The target is a plasmid pRiA4b Orf3-like domain-containing protein, and the sequence used here may be a single domain of it.

Target sequence: MAKIFKITLTDWNGAVRGKPYRKIAIQENASLYDLAATALSVFEFDIDHSFGFYDNLKNWARSEEGYELFADMGEKMKFPGVKKAKAGKVFHTPKHKMLLLFDYGDEWRFIVQYLEDEDLSGTKLPSLLESKGKAPDQYGDFSDEDDESES

Starting binder, an 82-residue minibinder: MKKYKLDLDNPEVLKALKKMPGSPVAIKVFYELRDVNLDNLSKEEIVEKLVESMKKYGKMMGVKVGSDEEMKKDFREVLDLL

Modelled complex:
Amino acid sequence: MAKIFKITLTDWNGAVRGKPYRKIAIQENASLYDLAATALSVFEFDIDHSFGFYDNLKNWARSEEGYELFADMGEKMKFPGVKKAKAGKVFHTPKHKMLLLFDYGDEWRFIVQYLEDEDLSGTKLPSLLESKGKAPDQYGDFSDEDDESES
Amino acid sequence: MKKYKLDLDNPEVLKALKKMPGSPVAIKVFYELRDVNLDNLSKEEIVEKLVESMKKYGKMMGVKVGSDEEMKKDFREVLDLL
């Protein structure tokens, strides 16, 4: 059973219009890192900055539950990392939402919502199921070659 | 001796933290220090702890922070709002 997520990029600083979203399918045993990588890829972001998942959608720093990529670097942190956490365990109830904060300097904010499980036999995972709205330009951090996250 | 309760409920505290260089780090550091017993620490000792954490978390989060003296000044002002 594939896990279906809706990823919505929010307009918190005026850089994004229309609340663009992507609906994606990921493997049942996917990590939070895999979920974040897929979410950023379908929005055409290079994964060139750190990120975290947070339960407080408005004030991420006040979260009681979180998962942070820099914790996987061996530093002792309040929150666990994203590479060992399973998306299916963290997002355990349909409609569950977390904030994916990408790039702590630029603060790109994605609302990640678990929707349902679906039998997608014959579909390669991860996959993009639905796309609405234009992806924004990330421009401040690009090299001439985009980070091509192709599996 | 003044007791400091480091929370983000006061909008003036949050506004002051948002003005700091490296503000995402400042907000995280300030809020996380709330779990530490600060009753036996002076204002300057709390400021020193905040500055130390700013440098550590700024490096880990990939965010540029202010100089030590700038951060001390800013955190003194934040603590004065409590």

The site is mostly loops. The target presents aromatic side chains at Trp60, Phe70 and Tyr104, nonpolar Met77, basic Arg62 and Lys78, and acidic Glu68 and Glu107. The binder meets them with its second and third helices and several loop residues. All structures and binding outcomes here are computed, not measured. Each mutant is made from the best binder so far, called the parent, and judged against it.

The predicted effect of leucine in place of Met60 is an improvement in binding. In the binder's third helix, methionine lies against target Glu75, whereas leucine settles against target Phe70. An aromatic ring is plausibly a better partner for a nonpolar side chain than a glutamate is. This mutant becomes the parent.

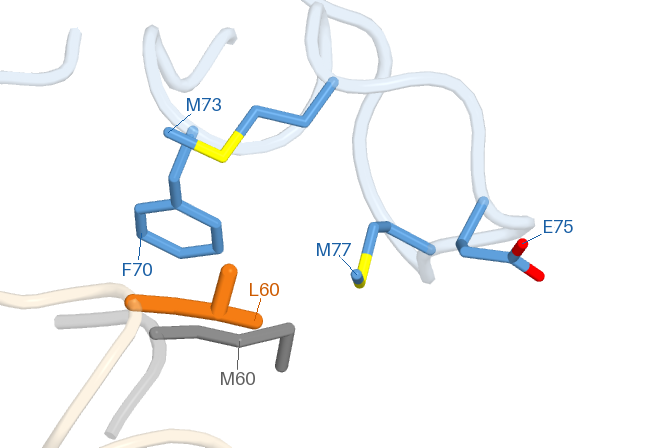
Leucine (new side chain, orange) in place of Met60 (old side chain, gray), with target Phe70, Met73, Glu75 and Met77 in blue. Dashes in these pictures mark polar contacts in a single prediction; the description keeps to bonds found in a majority of the models.

With glutamate in place of Leu14, modelled binding is preserved. This first-helix leucine has no lasting contact with the target. Glutamate adds a hydrogen bond to target Asn59 and a salt bridge to target Arg62, and binder Ile27 comes to rest on target Ala61. These bring no evident gain, perhaps because exposed polar groups do about as well with water. The mutation is not kept.

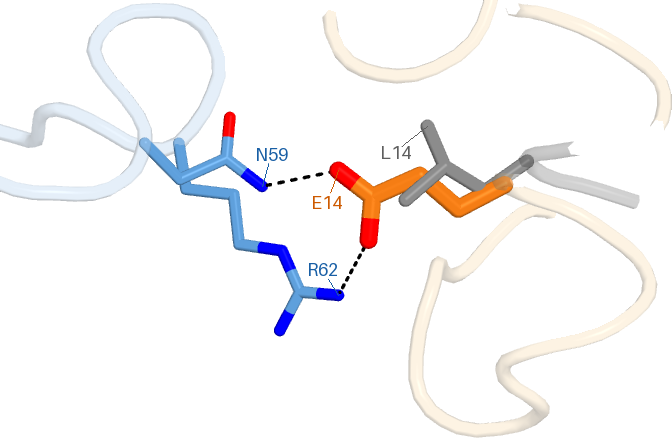
Glutamate in place of Leu14, with target Asn59 and Arg62.

Next is the mutant with proline in place of Asp9. Predicted verdict: a greatly impaired binder. The loop aspartate only grazes target Arg62, and proline holds no persistent contact. So small a difference does not explain the loss; proline's rigid backbone or the missing negative charge may be responsible.

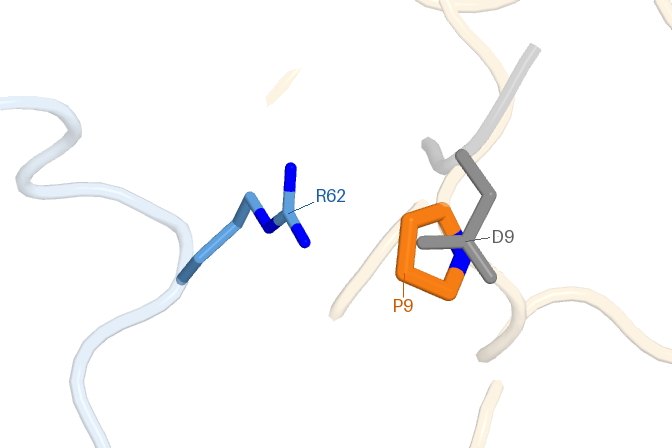
Proline in place of Asp9, with target Arg62.

Compared with the parent, the binder carrying phenylalanine in place of Met61 shows a large loss of predicted affinity. From the third helix, methionine touches both Phe70 and Tyr104 of the target, while the mutant cannot be placed reliably. A flexible chain may fit against these rings in a way that a rigid ring cannot.

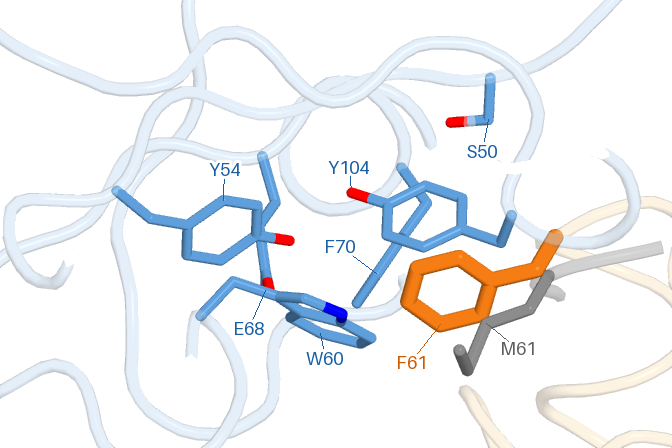
Phenylalanine in place of Met61, with target residues including Trp60, Phe70 and Tyr104.

Modelling phenylalanine in place of both Tyr57 and Leu60 suggests much poorer binding. Position 57, in the third helix, keeps its contacts with target Phe70 and Met77 and adds target Glu75. Position 60 trades target Phe70 for Glu75. Undoing the leucine's contact is a plausible cause, but it cannot be separated from the loss of the tyrosine hydroxyl.

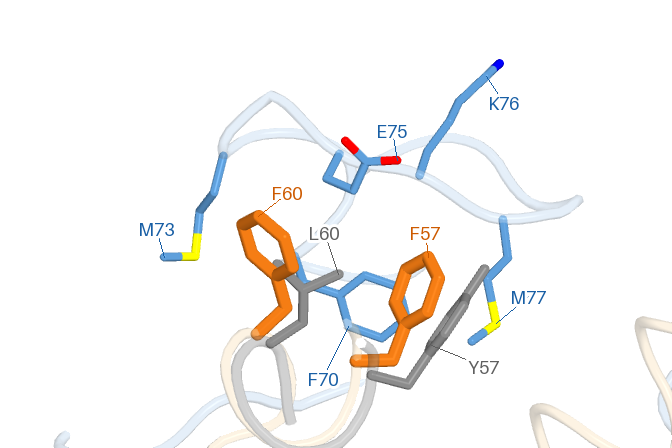
Phenylalanine in place of Tyr57 and Leu60, with target residues including Phe70, Glu75 and Met77.

Two changes are made to the second helix: valine in place of Ile27 and tryptophan in place of Tyr31. The computed outcome is essentially no change in binding. Valine rests on target Ala61, which isoleucine only brushes, and tryptophan covers target Ala61 and Arg62 as tyrosine does. Either ring seems able to lie against the arginine. The parent is retained.

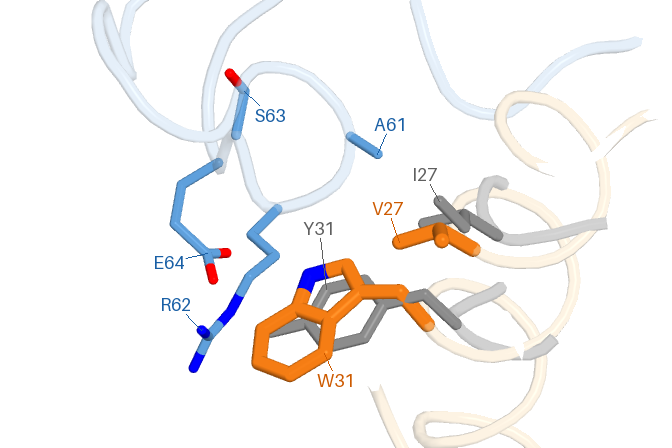
Valine in place of Ile27 and tryptophan in place of Tyr31, with target Ala61 through Glu64.

The predicted effect of asparagine in place of Lys28, together with glutamate in place of Arg34, is a large reduction in binding. Both lie in the second helix. Lys28 lies along target Trp60 and forms a salt bridge with target Glu68, while Arg34 sits near the like charge of target Lys78. The mutant has no dependable binding position. Since glutamate should ease that repulsion, losing the lysine is the likelier cause, though neither mutation is isolated.

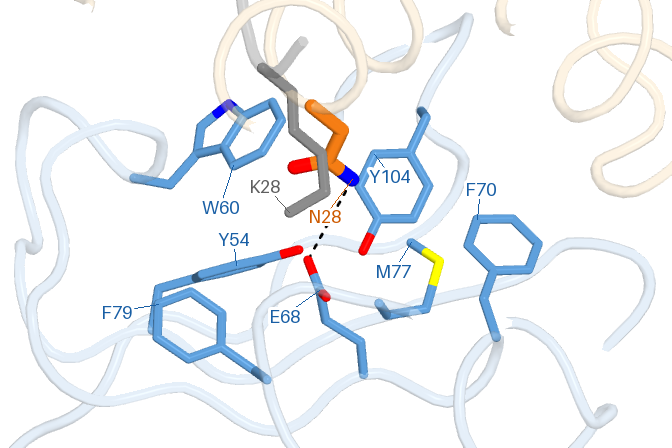
Asparagine in place of Lys28, with target residues including Trp60 and Glu68.

With phenylalanine in place of Val63, modelled binding is severely impaired. The valine, in a binder loop, sits against target Tyr104, and with phenylalanine the arrangement of the complex becomes uncertain. There may be room here only for a compact side chain.

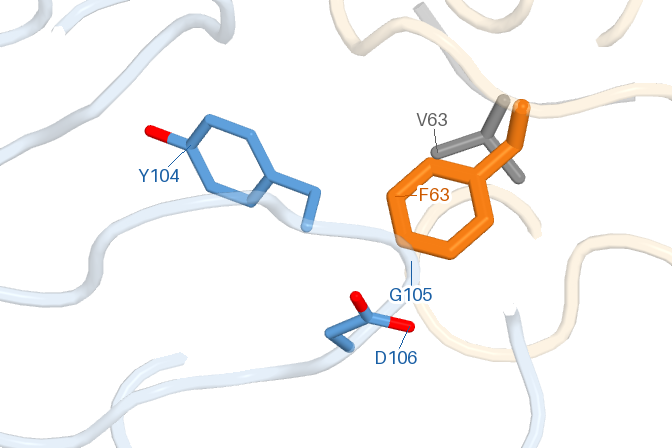
Phenylalanine in place of Val63, overlaid on the parent's pose, with target Tyr104, Gly105 and Asp106.

The next mutant has leucine in place of Tyr57 and phenylalanine in place of Met61. Predicted verdict: a much weaker binder. The parent's two residues together cover target Phe70, Met77 and Tyr104, whereas the mutant finds no convincing fit. Phenylalanine at 61 is already damaging alone, so this says little about leucine at 57.

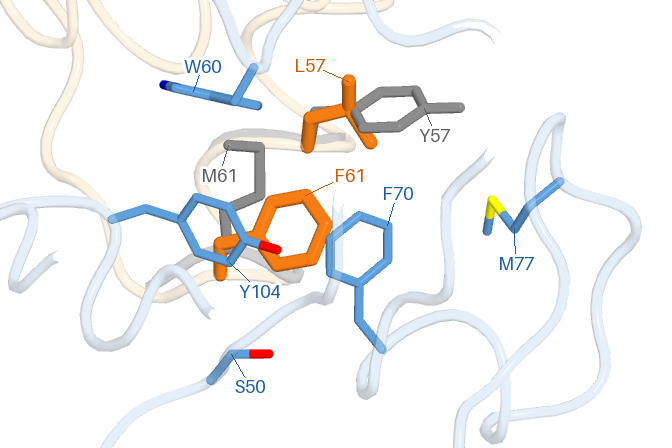
Leucine in place of Tyr57 and phenylalanine in place of Met61, overlaid on the parent's pose, with target Phe70, Met77 and Tyr104.

Relative to the parent, the binder carrying serine in place of Pro24 and proline in place of Ile27 shows a gain in predicted affinity. In the loop before the second helix, serine keeps the old contact with target Glu107 and adds a hydrogen bond to the backbone of target Tyr104. Position 27 only skims target Ala61, before and after. The hydrogen bond, which a proline side chain cannot make, is an attractive explanation, but either mutation could contribute. Both join Leu60 in the new parent.

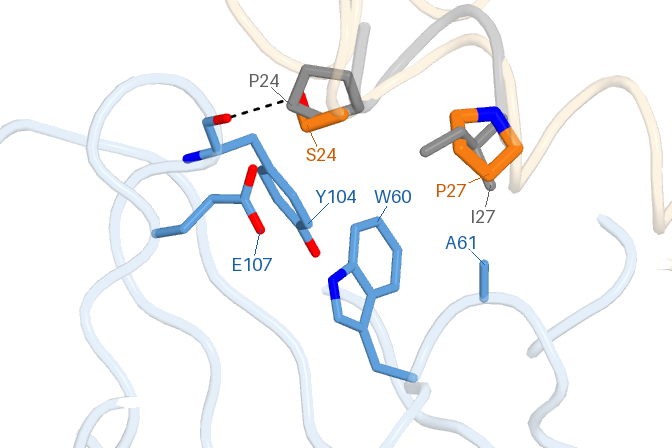
Serine in place of Pro24 and proline in place of Ile27, with target Trp60, Ala61, Tyr104 and Glu107.

Modelling glutamate in place of Lys28 suggests far poorer binding. Lysine offers a long hydrocarbon stem to target Trp60 and a positive tip to target Glu68. Glutamate is shorter and would bring acid next to acid, which probably explains why no credible complex emerges.

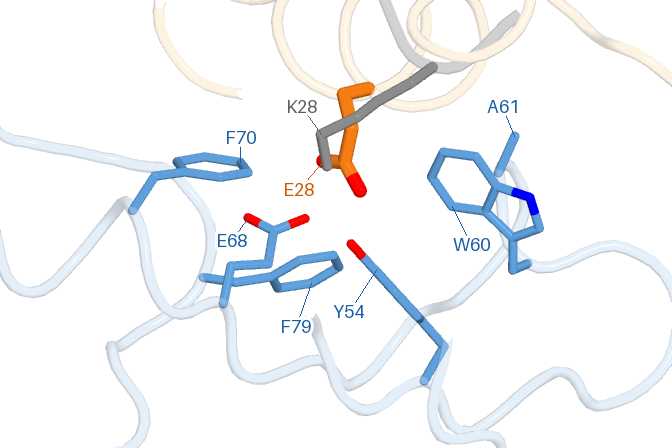
Glutamate in place of Lys28, overlaid on the parent's pose, with target residues including Trp60 and Glu68.

One change is made to the parent: methionine in place of Val63. The computed outcome is a steep decline in binding. Valine's contact with target Tyr104 gives way to an uncertain placement of the binder. Flexible methionine fares as badly as rigid phenylalanine, which points to size or shape as the constraint.

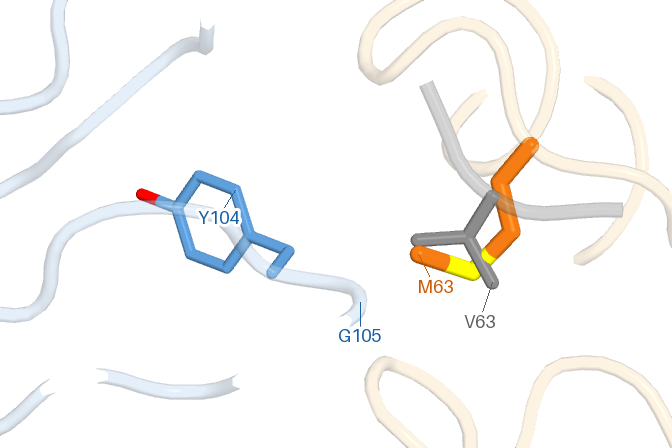
Methionine in place of Val63, overlaid on the parent's pose, with target Tyr104 and Gly105.

The predicted effect of arginine in place of Tyr31 is a large reduction in binding. The tyrosine leans on target Arg62, and the mutant has no well-defined bound position. Arginine removes the ring and would set two positive charges together. Alongside the tolerated tryptophan, this suggests a preference for an aromatic residue.

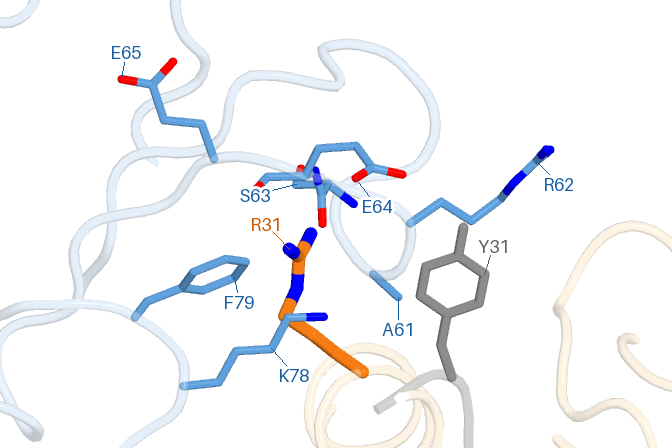
Arginine in place of Tyr31, overlaid on the parent's pose, with target residues including Arg62, Glu64 and Lys78.

With phenylalanine in place of Lys28 and methionine in place of Leu60, modelled binding is strongly impaired. Phe28 touches target Trp60, Glu68, Met77 and Tyr104 but cannot form the lysine's salt bridge. Met60 keeps target Phe70 and exchanges target Met77 for Glu75. The whole binder shifts: its Leu14, Ser24 and Pro27 gain packing against target Arg62, Tyr104 and Trp60 respectively, while its Leu8, Asp9 and Tyr31 all lose hold of target Arg62. The new contacts apparently do not repay the lost ones, though the blame cannot be assigned to one mutation.

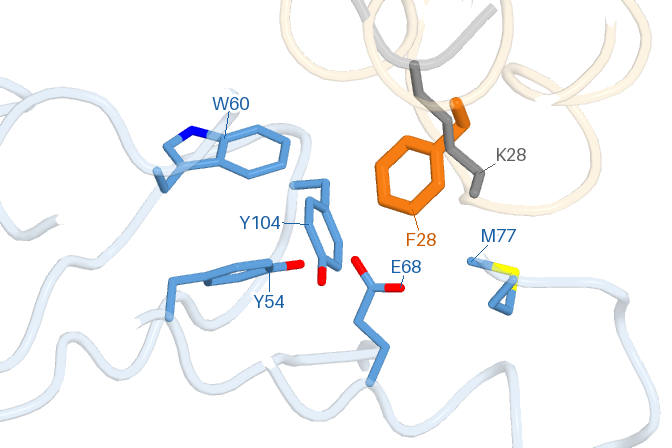
Phenylalanine in place of Lys28, with the parent overlaid on the mutant's pose and target Trp60, Glu68, Met77 and Tyr104 shown.

Next is the mutant with isoleucine in place of Tyr57. Predicted verdict: a greatly impaired binder. Tyrosine spans target Phe70 and Met77, and with isoleucine the binder no longer docks convincingly. A shorter, branched side chain probably cannot cover the same surface.

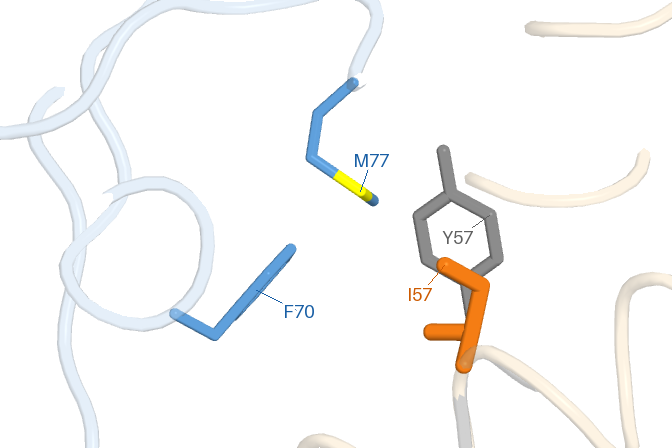
Isoleucine in place of Tyr57, overlaid on the parent's pose, with target Phe70 and Met77.

A change is made in a binder loop: leucine in place of Ser24. The computed outcome is a sharp decline in binding. Serine touches target Glu107 and hydrogen bonds to the backbone of target Tyr104, whereas the mutant's position on the target is unresolved. Proline also lacks that bond yet is accommodated in earlier parents, so leucine's bulk may matter as well.

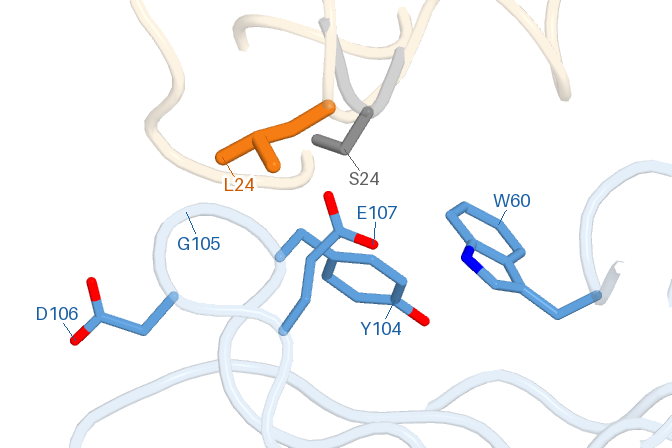
Leucine in place of Ser24, overlaid on the parent's pose, with target residues including Tyr104 and Glu107.

The best design overall carries serine in place of Pro24, proline in place of Ile27 and leucine in place of Met60. It is predicted to bind far better than the starting binder, and its interface is modelled with confidence.

Final sequence: MKKYKLDLDNPEVLKALKKMPGSSVAPKVFYELRDVNLDNLSKEEIVEKLVESMKKYGKLMGVKVGSDEEMKKDFREVLDLL

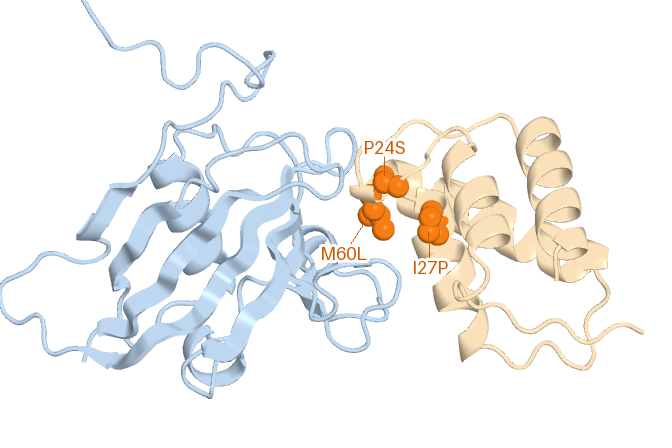
The final complex, with the target in pale blue, the binder in pale orange and the side chains that differ from the start as orange spheres.

Against this target, the predictions favor a closely fitted nonpolar surface, with binder Tyr57 and Leu60 on target Phe70 and Met77, flexible Met61 on target Phe70 and Tyr104, and compact Val63 on target Tyr104. They favor lysine at binder position 28, serving both target Trp60 and Glu68, and a small hydrogen-bonding serine at 24, introduced together with proline at 27. Target Arg62 is met by an aromatic ring at binder position 31, along with Leu8 and acidic Asp9. Binder Arg34 and Asp35 form salt bridges with target Glu64 and Lys78 respectively, though neither is tested alone.

The predictions disfavor larger side chains at binder positions 24, 61 and 63, isoleucine at 57, proline at 9, and charges at 28 or 31 that match those of their target partners. Added contacts alone do not ensure better predicted binding, particularly when established ones are lost in exchange.